# Reading a nanobody interface on an archaeal Lrp/AsnC regulator

How can a binder grip a surface where oily side chains, charges and backbone groups lie side by side? The site on this archaeal Lrp/AsnC family transcriptional regulator spans a helix, a strand and adjoining loops, with aromatic rings set among acidic residues. Covering a ring displaces water favorably, but covering a polar group is costly unless the binder supplies a partner for it.

Target sequence: MITCYVLINVESKHEEQVFKELYALKEVEGIQEVFGQYDIIIKTSAENITTLRKQVIEKIRGVRGVLHSTTLITAEGGR

Starting nanobody: QVKLEESGGGLVQAGGSLRLSCAASERAFRTNPMAWFRQAPGAEREFVAVIMAKTKVTYYADSVKGRFTISRDNAKVTVYLQMNNLKREDTAVYFCAVILGVPPEIRAEDADYWGQGTQVTVSS

Modelled complex:
């Protein structure tokens, strides 16, 4: 399993709706609001990098109101 | 270190109401989800409710949905749990907690910081 964190920017006035929709996705293992450059951090995992990228594009970026996302893959040896 | 102080527990008759308060350090409160958990005698701590810091979105355990309301007051740096229509099975020590990342099913191991707890006892 490869774990990543997805940093998300949300369209203005869609914050609550985006949070709720992301939280409801089975692919989302954890969700956190942040202040600053980004609005939301999501923890997600997949079997390999190809599956992970597809999962991010189809599920996470597919939520209406997600403007941008940046994916950070966990370094091996960290949990 | 994060400091969390619960208050408002006590003895109440079944069907009654009680409001719990949790005073928090500003840093812990302002930026983090705040949650309530409870632990009945001989049981594990179980999730009760959570409220997000930014959006204020809330989630509840099925057992308390419709009866309990979590809220937060940024000016007082305090989170509340309003408990209505209390039942004997609500008898427990109630704990205030901070959760940094919120998983789909919230369990005690997901909480990062805890208060000391306040006892709620519901009599028949």
């Amino acid at each position: 399993m490869i774990t990543c964190y997805v940093l998300i920017n949300v369209e203005s006035k869609h914050e609550e709706q985006v949070f709720k929709e992301l939280y409801a996705l089975k692919e989302v293992e954890g969700i956190q609001e942040v202040f600053g450059q980004y609005d939301i951090i999501i923890k997600t995992s997949a079997e390999n990098i190809t599956t992970l990228r597809k999962q991010v594009i189809e599920k996470i970026r597919g939520v209406r109101g997600v403007l941008h996302s940046t994916t950070l893959i966990t370094a091996e040896g960290g949990r | 270190q994060v400091k969390l102080e619960e208050s408002g527990g006590g003895l109440v008759q079944a069907g009654g109401s009680l409001r719990l308060s949790c005073a928090a350090s500003e840093r812990a409160f302002r930026t983090n989800p705040m949650a309530w958990f409870r632990q009945a005698p001989g049981a594990e701590r179980e999730f009760v409710a959570v409220i997000m810091a930014k959006t204020k979105v809330t989630y509840y355990a099925d057992s308390v949905k419709g009866r309990f309301t979590i809220s937060r007051d940024n000016a007082k740096v305090t989170v509340y749990l309003q408990m209505n229509n209390l039942k004997r099975e609500d008898t427990a020590v109630y704990f205030c907690a901070v959760i940094l990342g919120v998983p789909p099913e919230i369990r005690a191991e997901d909480a990062d910081y805890w208060g000391q707890g306040t006892q709620v006892t519901v009599s028949s």

All structures and effects on binding described here are inferred by computation, and none has been observed experimentally. Residues are numbered sequentially along each chain, without an antibody numbering scheme. Substitutions are always in the binder, and each trial is compared with the running best, initially the starting nanobody.

## CDR2 at the acidic patch

Trial 1. The binder's Lys54 forms a salt bridge with target Asp39, hydrogen-bonds to the backbone of Val34 and lies against Glu33 and Phe35. What does K54R do?

Result: Predicted affinity falls, and the variant has no reliable pose. Arginine keeps the charge, so one possible explanation is that its broad guanidinium group fits poorly where lysine's compact tip reaches two partners.

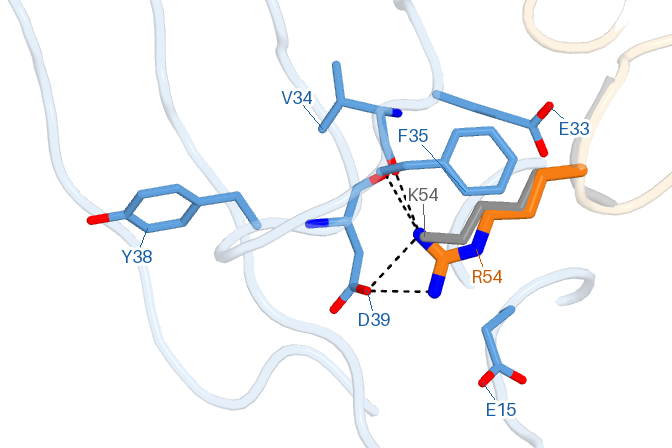
K54R is shown near target Glu33, Val34, Phe35 and Asp39, with the old side chain gray, the new one orange and target residues blue. The close-ups each come from a single predicted structure, whose polar contacts are dashed; the text goes by what most predictions agree on, which may be fewer bonds.

## CDR3 between helix and strand

Trial 2. The binder's Val102 rests on target Tyr23 and makes a backbone-to-backbone hydrogen bond with target Ile31. How does V102Y fare?

Result: This variant is predicted to bind far worse. It cannot be placed with confidence, but a large ring plausibly crowds a spot where the two backbones must come close.

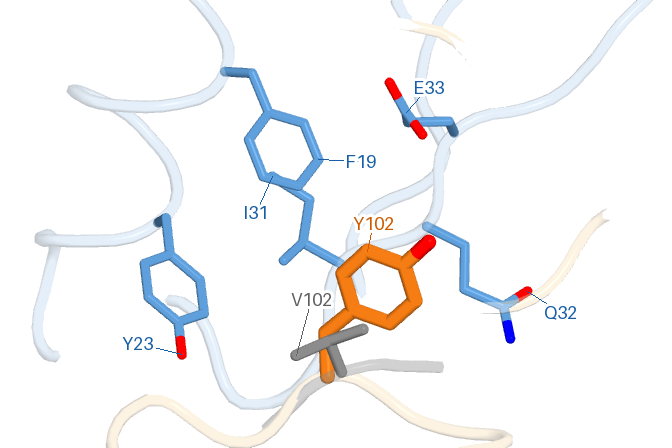
V102Y is shown with target Phe19, Tyr23, Ile31, Gln32 and Glu33.

Trial 3. What happens when V102N puts a small amide in place of the valine touching target Tyr23 and Ile31?

Result: Predicted affinity falls sharply, again with no dependable pose. Asparagine is close to valine in size, which suggests that nonpolar character or branched shape matters here too.

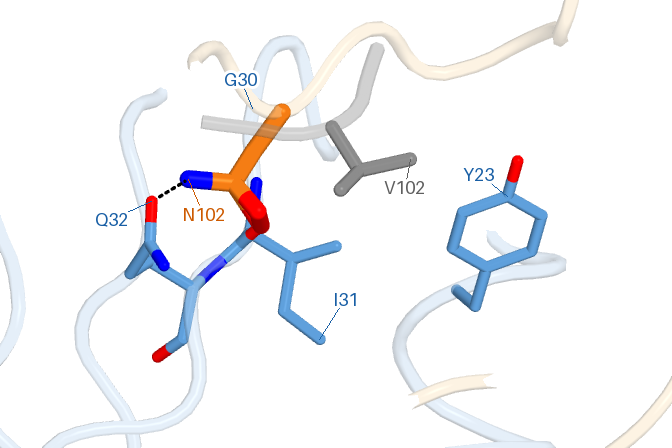
V102N is shown with target Tyr23, Gly30, Ile31 and Gln32.

Trial 4. V102L/I106Q replaces the same valine along with binder Ile106, which only grazes target Tyr23. What follows?

Result: The pair is predicted to bind worse, and its pose is uncertain. Leucine may be too long for the spot, but the glutamine could also be responsible.

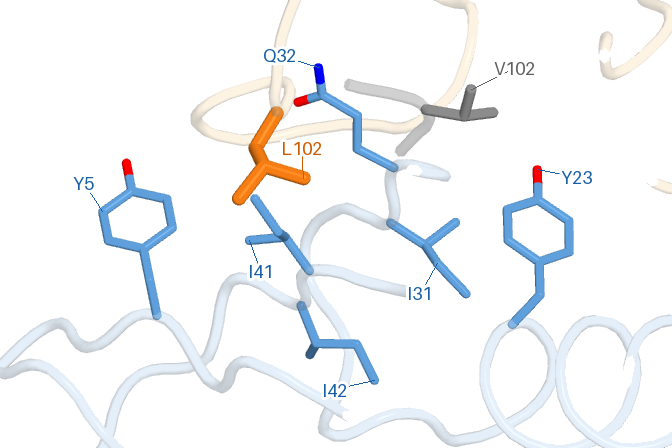
V102L, laid onto the earlier design's pose, is shown with target residues including Tyr23, Ile31 and Gln32.

## CDR2 and CDR3 in combination

Trial 5. The binder's Ala53 and Pro103 make backbone hydrogen bonds to target Glu33 and Tyr23, respectively. What is the effect of A53V/P103Y?

Result: Predicted affinity is about unchanged, and the starting design remains the running best. Both bonds survive, while Val53 packs against target Glu33 and Phe35 and Tyr103 against Gly30. However, binder Thr31 leaves Phe35 and binder Pro104 loses its contacts, so gains and losses may cancel.

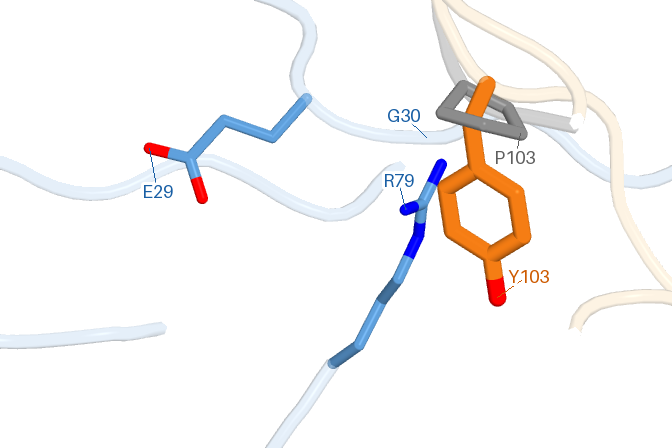
P103Y is shown with target Glu29, Gly30 and Arg79.

Trial 6. The binder's Val57 sits on Glu16, Phe19 and Lys20 of the target helix. Its Pro104 touches target Glu29 and makes a backbone hydrogen bond to Tyr23. How does V57I/P104K compare?

Result: Predicted affinity rises, and both substitutions enter the running best. Ile57 keeps valine's partners, while Lys104 adds hydrogen bonds to the backbone of target Tyr23, Leu25 and Val28. Exposed carbonyls at the end of a helix suit a positively charged amine, which makes lysine an attractive explanation, although neither substitution is tested alone. Nearby contacts also shift, with binder Pro33 and Gly101 now reaching target Gln32 and Leu100 letting go of it.

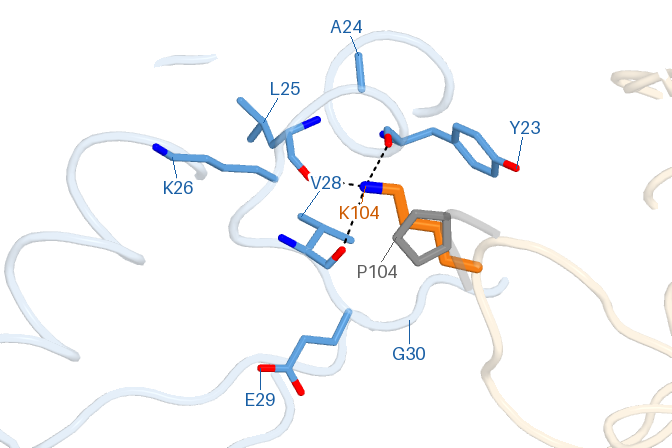
P104K is shown with target Tyr23 through Lys26 and Val28 through Gly30.

## The base of CDR3

Trial 7. The binder's Ile99 makes only marginal contact with target Gln32. What does I99S change?

Result: The design is predicted to bind worse. Ser99 has no stable target contact, and although Lys104 gains a backbone bond to target Glu29, the hydrogen bonds from binder Ala53 and Gly101 disappear. Isoleucine may support the loops from within the nanobody.

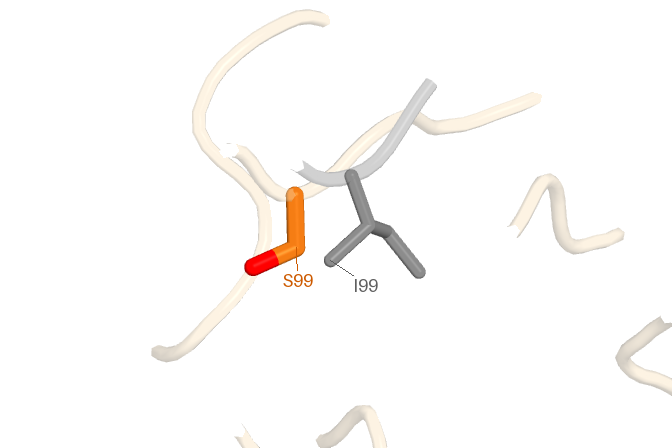
I99S is shown with no target residue close enough to be drawn.

## The helix face and its neighbors

Trial 8. The binder's Ile57 covers target Glu16, Phe19 and Lys20. What comes of I57Y?

Result: Predicted affinity falls. Tyr57 keeps all these partners and also reaches target Tyr23, but contacts around Gly30 and Gln32 rearrange. The ring may nudge the binder out of its preferred seat, so touching more residues need not mean a better fit.

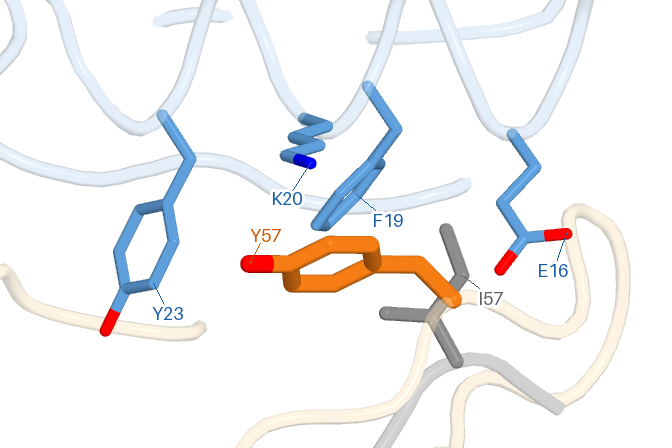
I57Y is shown with target Glu16, Phe19, Lys20 and Tyr23.

Trial 9. K54F/I57W replaces both the lysine paired with target Asp39 and the isoleucine on the helix. How do two aromatic rings fare?

Result: They are predicted to bind worse. Phe54 still packs on target Glu33 and Phe35 but cannot make the salt bridge or the side-chain bond to Val34. Trp57 extends to Tyr23, as tyrosine did. Lost polar bonds and added bulk are both plausible causes, and this trial cannot separate them.

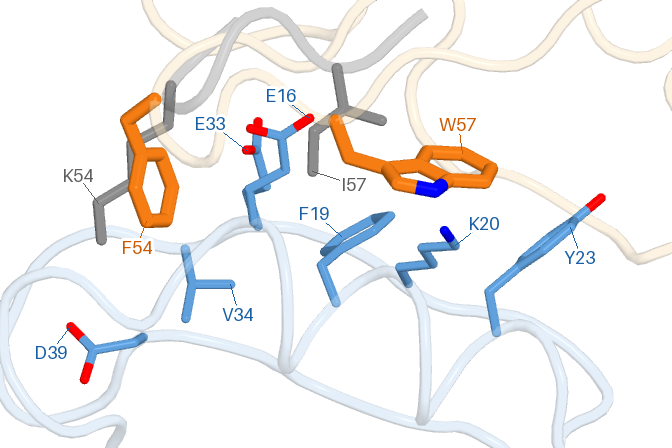
K54F/I57W is shown with target Glu16, Phe19, Lys20, Tyr23, Glu33, Val34 and Asp39.

Trial 10. The binder's Pro33, in CDR1, touches target Gln32, and its Tyr59 leans on target Tyr23. What is the outcome of P33K/Y59N?

Result: Predicted affinity falls. Lys33 finds a hydrogen bond to the backbone of target Ile31, while Asn59 scarcely reaches Tyr23. Losing the contact between aromatic rings may outweigh the new bond, though the lysine could carry its own cost.

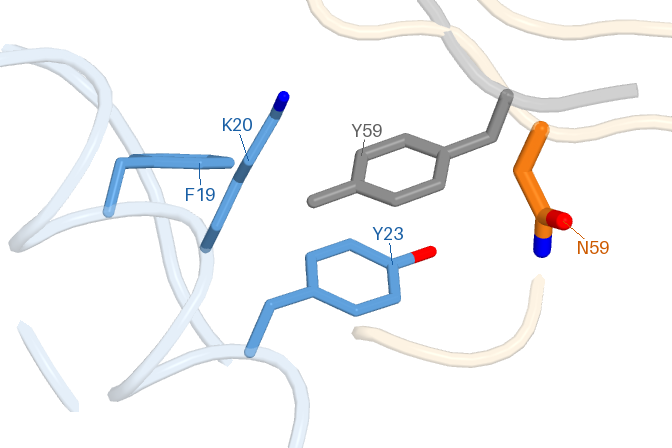
Y59N is shown with target Phe19, Lys20 and Tyr23.

## Along the target strand

Trial 11. In the running best, the binder's Leu100 has no lasting contact with the target. What does L100K do?

Result: The variant is predicted to bind better and becomes the running best. Lys100 only brushes target Gln32, but binder Val102 regains its packing on Tyr23 and its backbone bond to Ile31, while binder Pro33 and Gly101 loosen from Gln32. The benefit may come from reseating the loop, or from bringing positive charge toward an acidic surface.

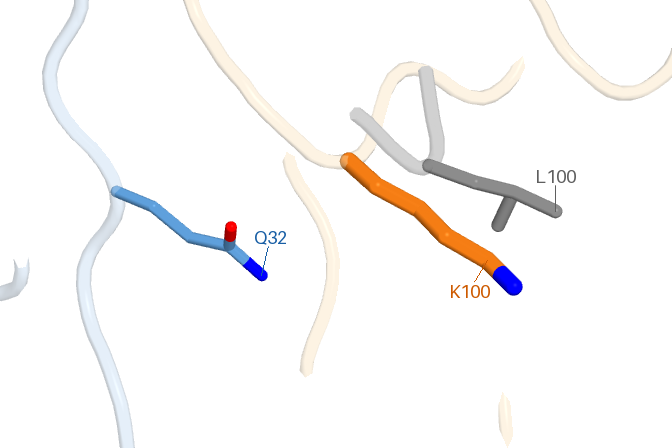
L100K is shown beside target Gln32.

Trial 12. The backbone of binder Ala53 hydrogen-bonds to target Glu33. How does A53D affect the design?

Result: Predicted affinity falls. Asp53 loses that bond and hardly touches target Glu33 or Phe35. Since the bond survived with valine here, repulsion between two carboxylates is a likelier cause than size.

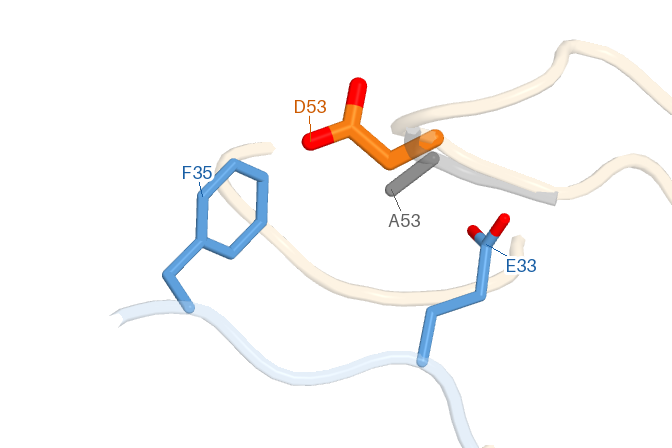
A53D is shown with target Glu33 and Phe35.

Trial 13. The binder's Thr31 rests against target Phe35. What is the effect of T31I?

Result: Predicted affinity holds roughly steady, so threonine stays. Binder Ile31 makes the same contact, suggesting that either branched side chain can serve at this ring.

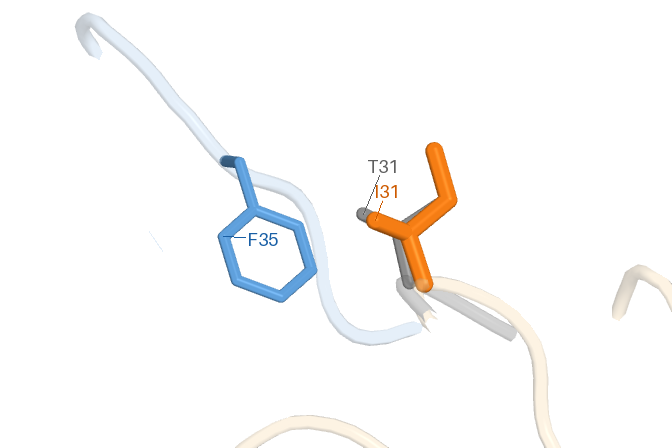
T31I is shown beside target Phe35.

## CDR3 and the residues around it

Trial 14. The binder's Ile106 lies at the fringe of target Tyr23. What follows from I106T?

Result: This design is predicted to bind worse. Thr106 makes no steady target contact. Binder Val102 slips from Tyr23 toward Gly30, and both it and Pro103 lose their backbone hydrogen bonds. Isoleucine probably helps hold the loop in shape, so its replacement may also have contributed in trial 4.

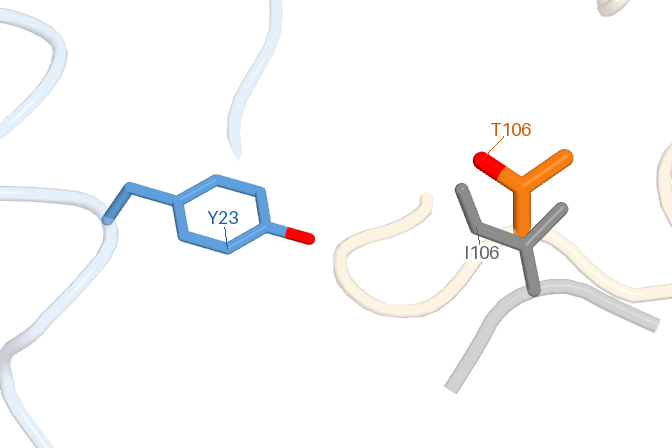
I106T is shown beside target Tyr23.

Trial 15. The binder's Gly101 passes lightly over target Ile31 and Gln32. How does G101M compare?

Result: Predicted affinity rises, and methionine joins the running best. Met101 packs against target Tyr5, Gly30, Ile31, Gln32 and Lys43. Its flexible, nonpolar chain appears to cover strand surface that glycine left open, without disturbing other contacts.

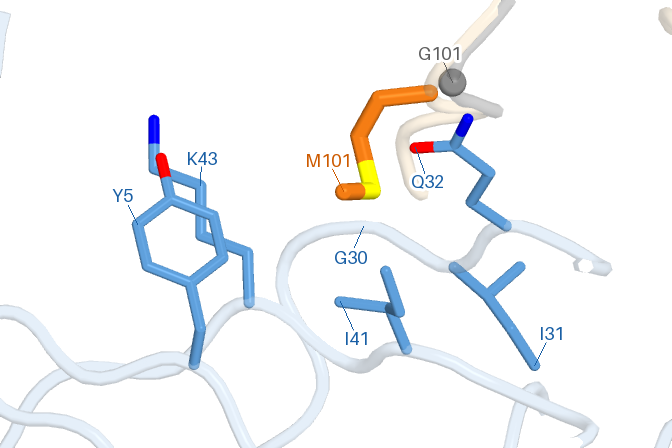
G101M is shown with target Tyr5, Gly30, Ile31, Gln32, Ile41 and Lys43.

Trial 16. The binder's Pro33 now has no persistent contact with the target. What does P33A do?

Result: The variant is predicted to bind better, and alanine is kept. Ala33 makes no steady contact either, so the contacts do not explain the gain.

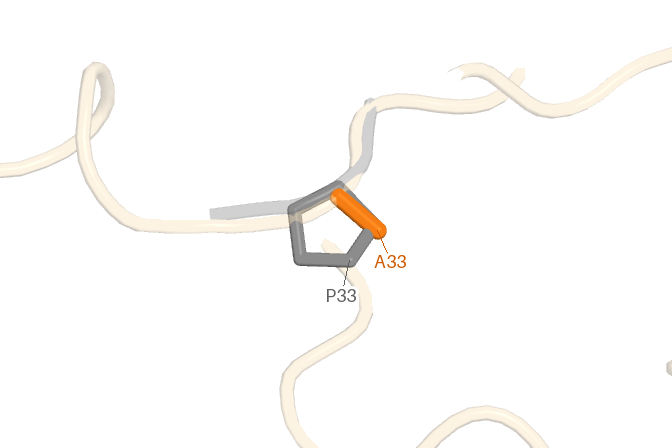
P33A is shown with no target residue near enough to be drawn.

## The assembled interface

The best design overall carries P33A/V57I/L100K/G101M/P104K. It is predicted to bind far better than the starting nanobody, and its interface is modelled with confidence.

Final nanobody: QVKLEESGGGLVQAGGSLRLSCAASERAFRTNAMAWFRQAPGAEREFVAVIMAKTKITYYADSVKGRFTISRDNAKVTVYLQMNNLKREDTAVYFCAVIKMVPKEIRAEDADYWGQGTQVTVSS

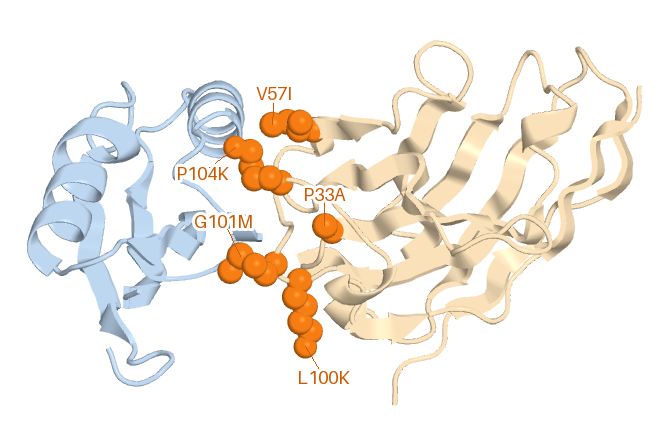
The final complex is shown with the target pale blue, the binder pale orange and the side chains that differ from the start as orange spheres.

## What this target wants

At the acidic patch, the predictions favor binder Lys54, which reaches target Asp39 and the Val34 backbone. Binder Ala53 and Thr55 hydrogen-bond to target Glu33 alongside it, and threonine or isoleucine at binder position 31 covers Phe35. Arginine at 54 and a negative charge at 53 are best avoided.

On the helix, the predictions favor a medium, branched side chain at binder position 57 over a large ring. Binder Met52 covers target Phe19, and Tyr59 rests on Tyr23. Lysine at 104, adopted together with Ile57, offers hydrogen bonds to the backbone at the helix end.

Along the strand, the predictions favor methionine at binder position 101 and valine at 102, where tyrosine and asparagine bring the largest predicted losses. Just outside the main contacts, they favor Lys100 and Ala33, and they disfavor small polar replacements for Ile99 and Ile106, which seem to hold the binding loops in position.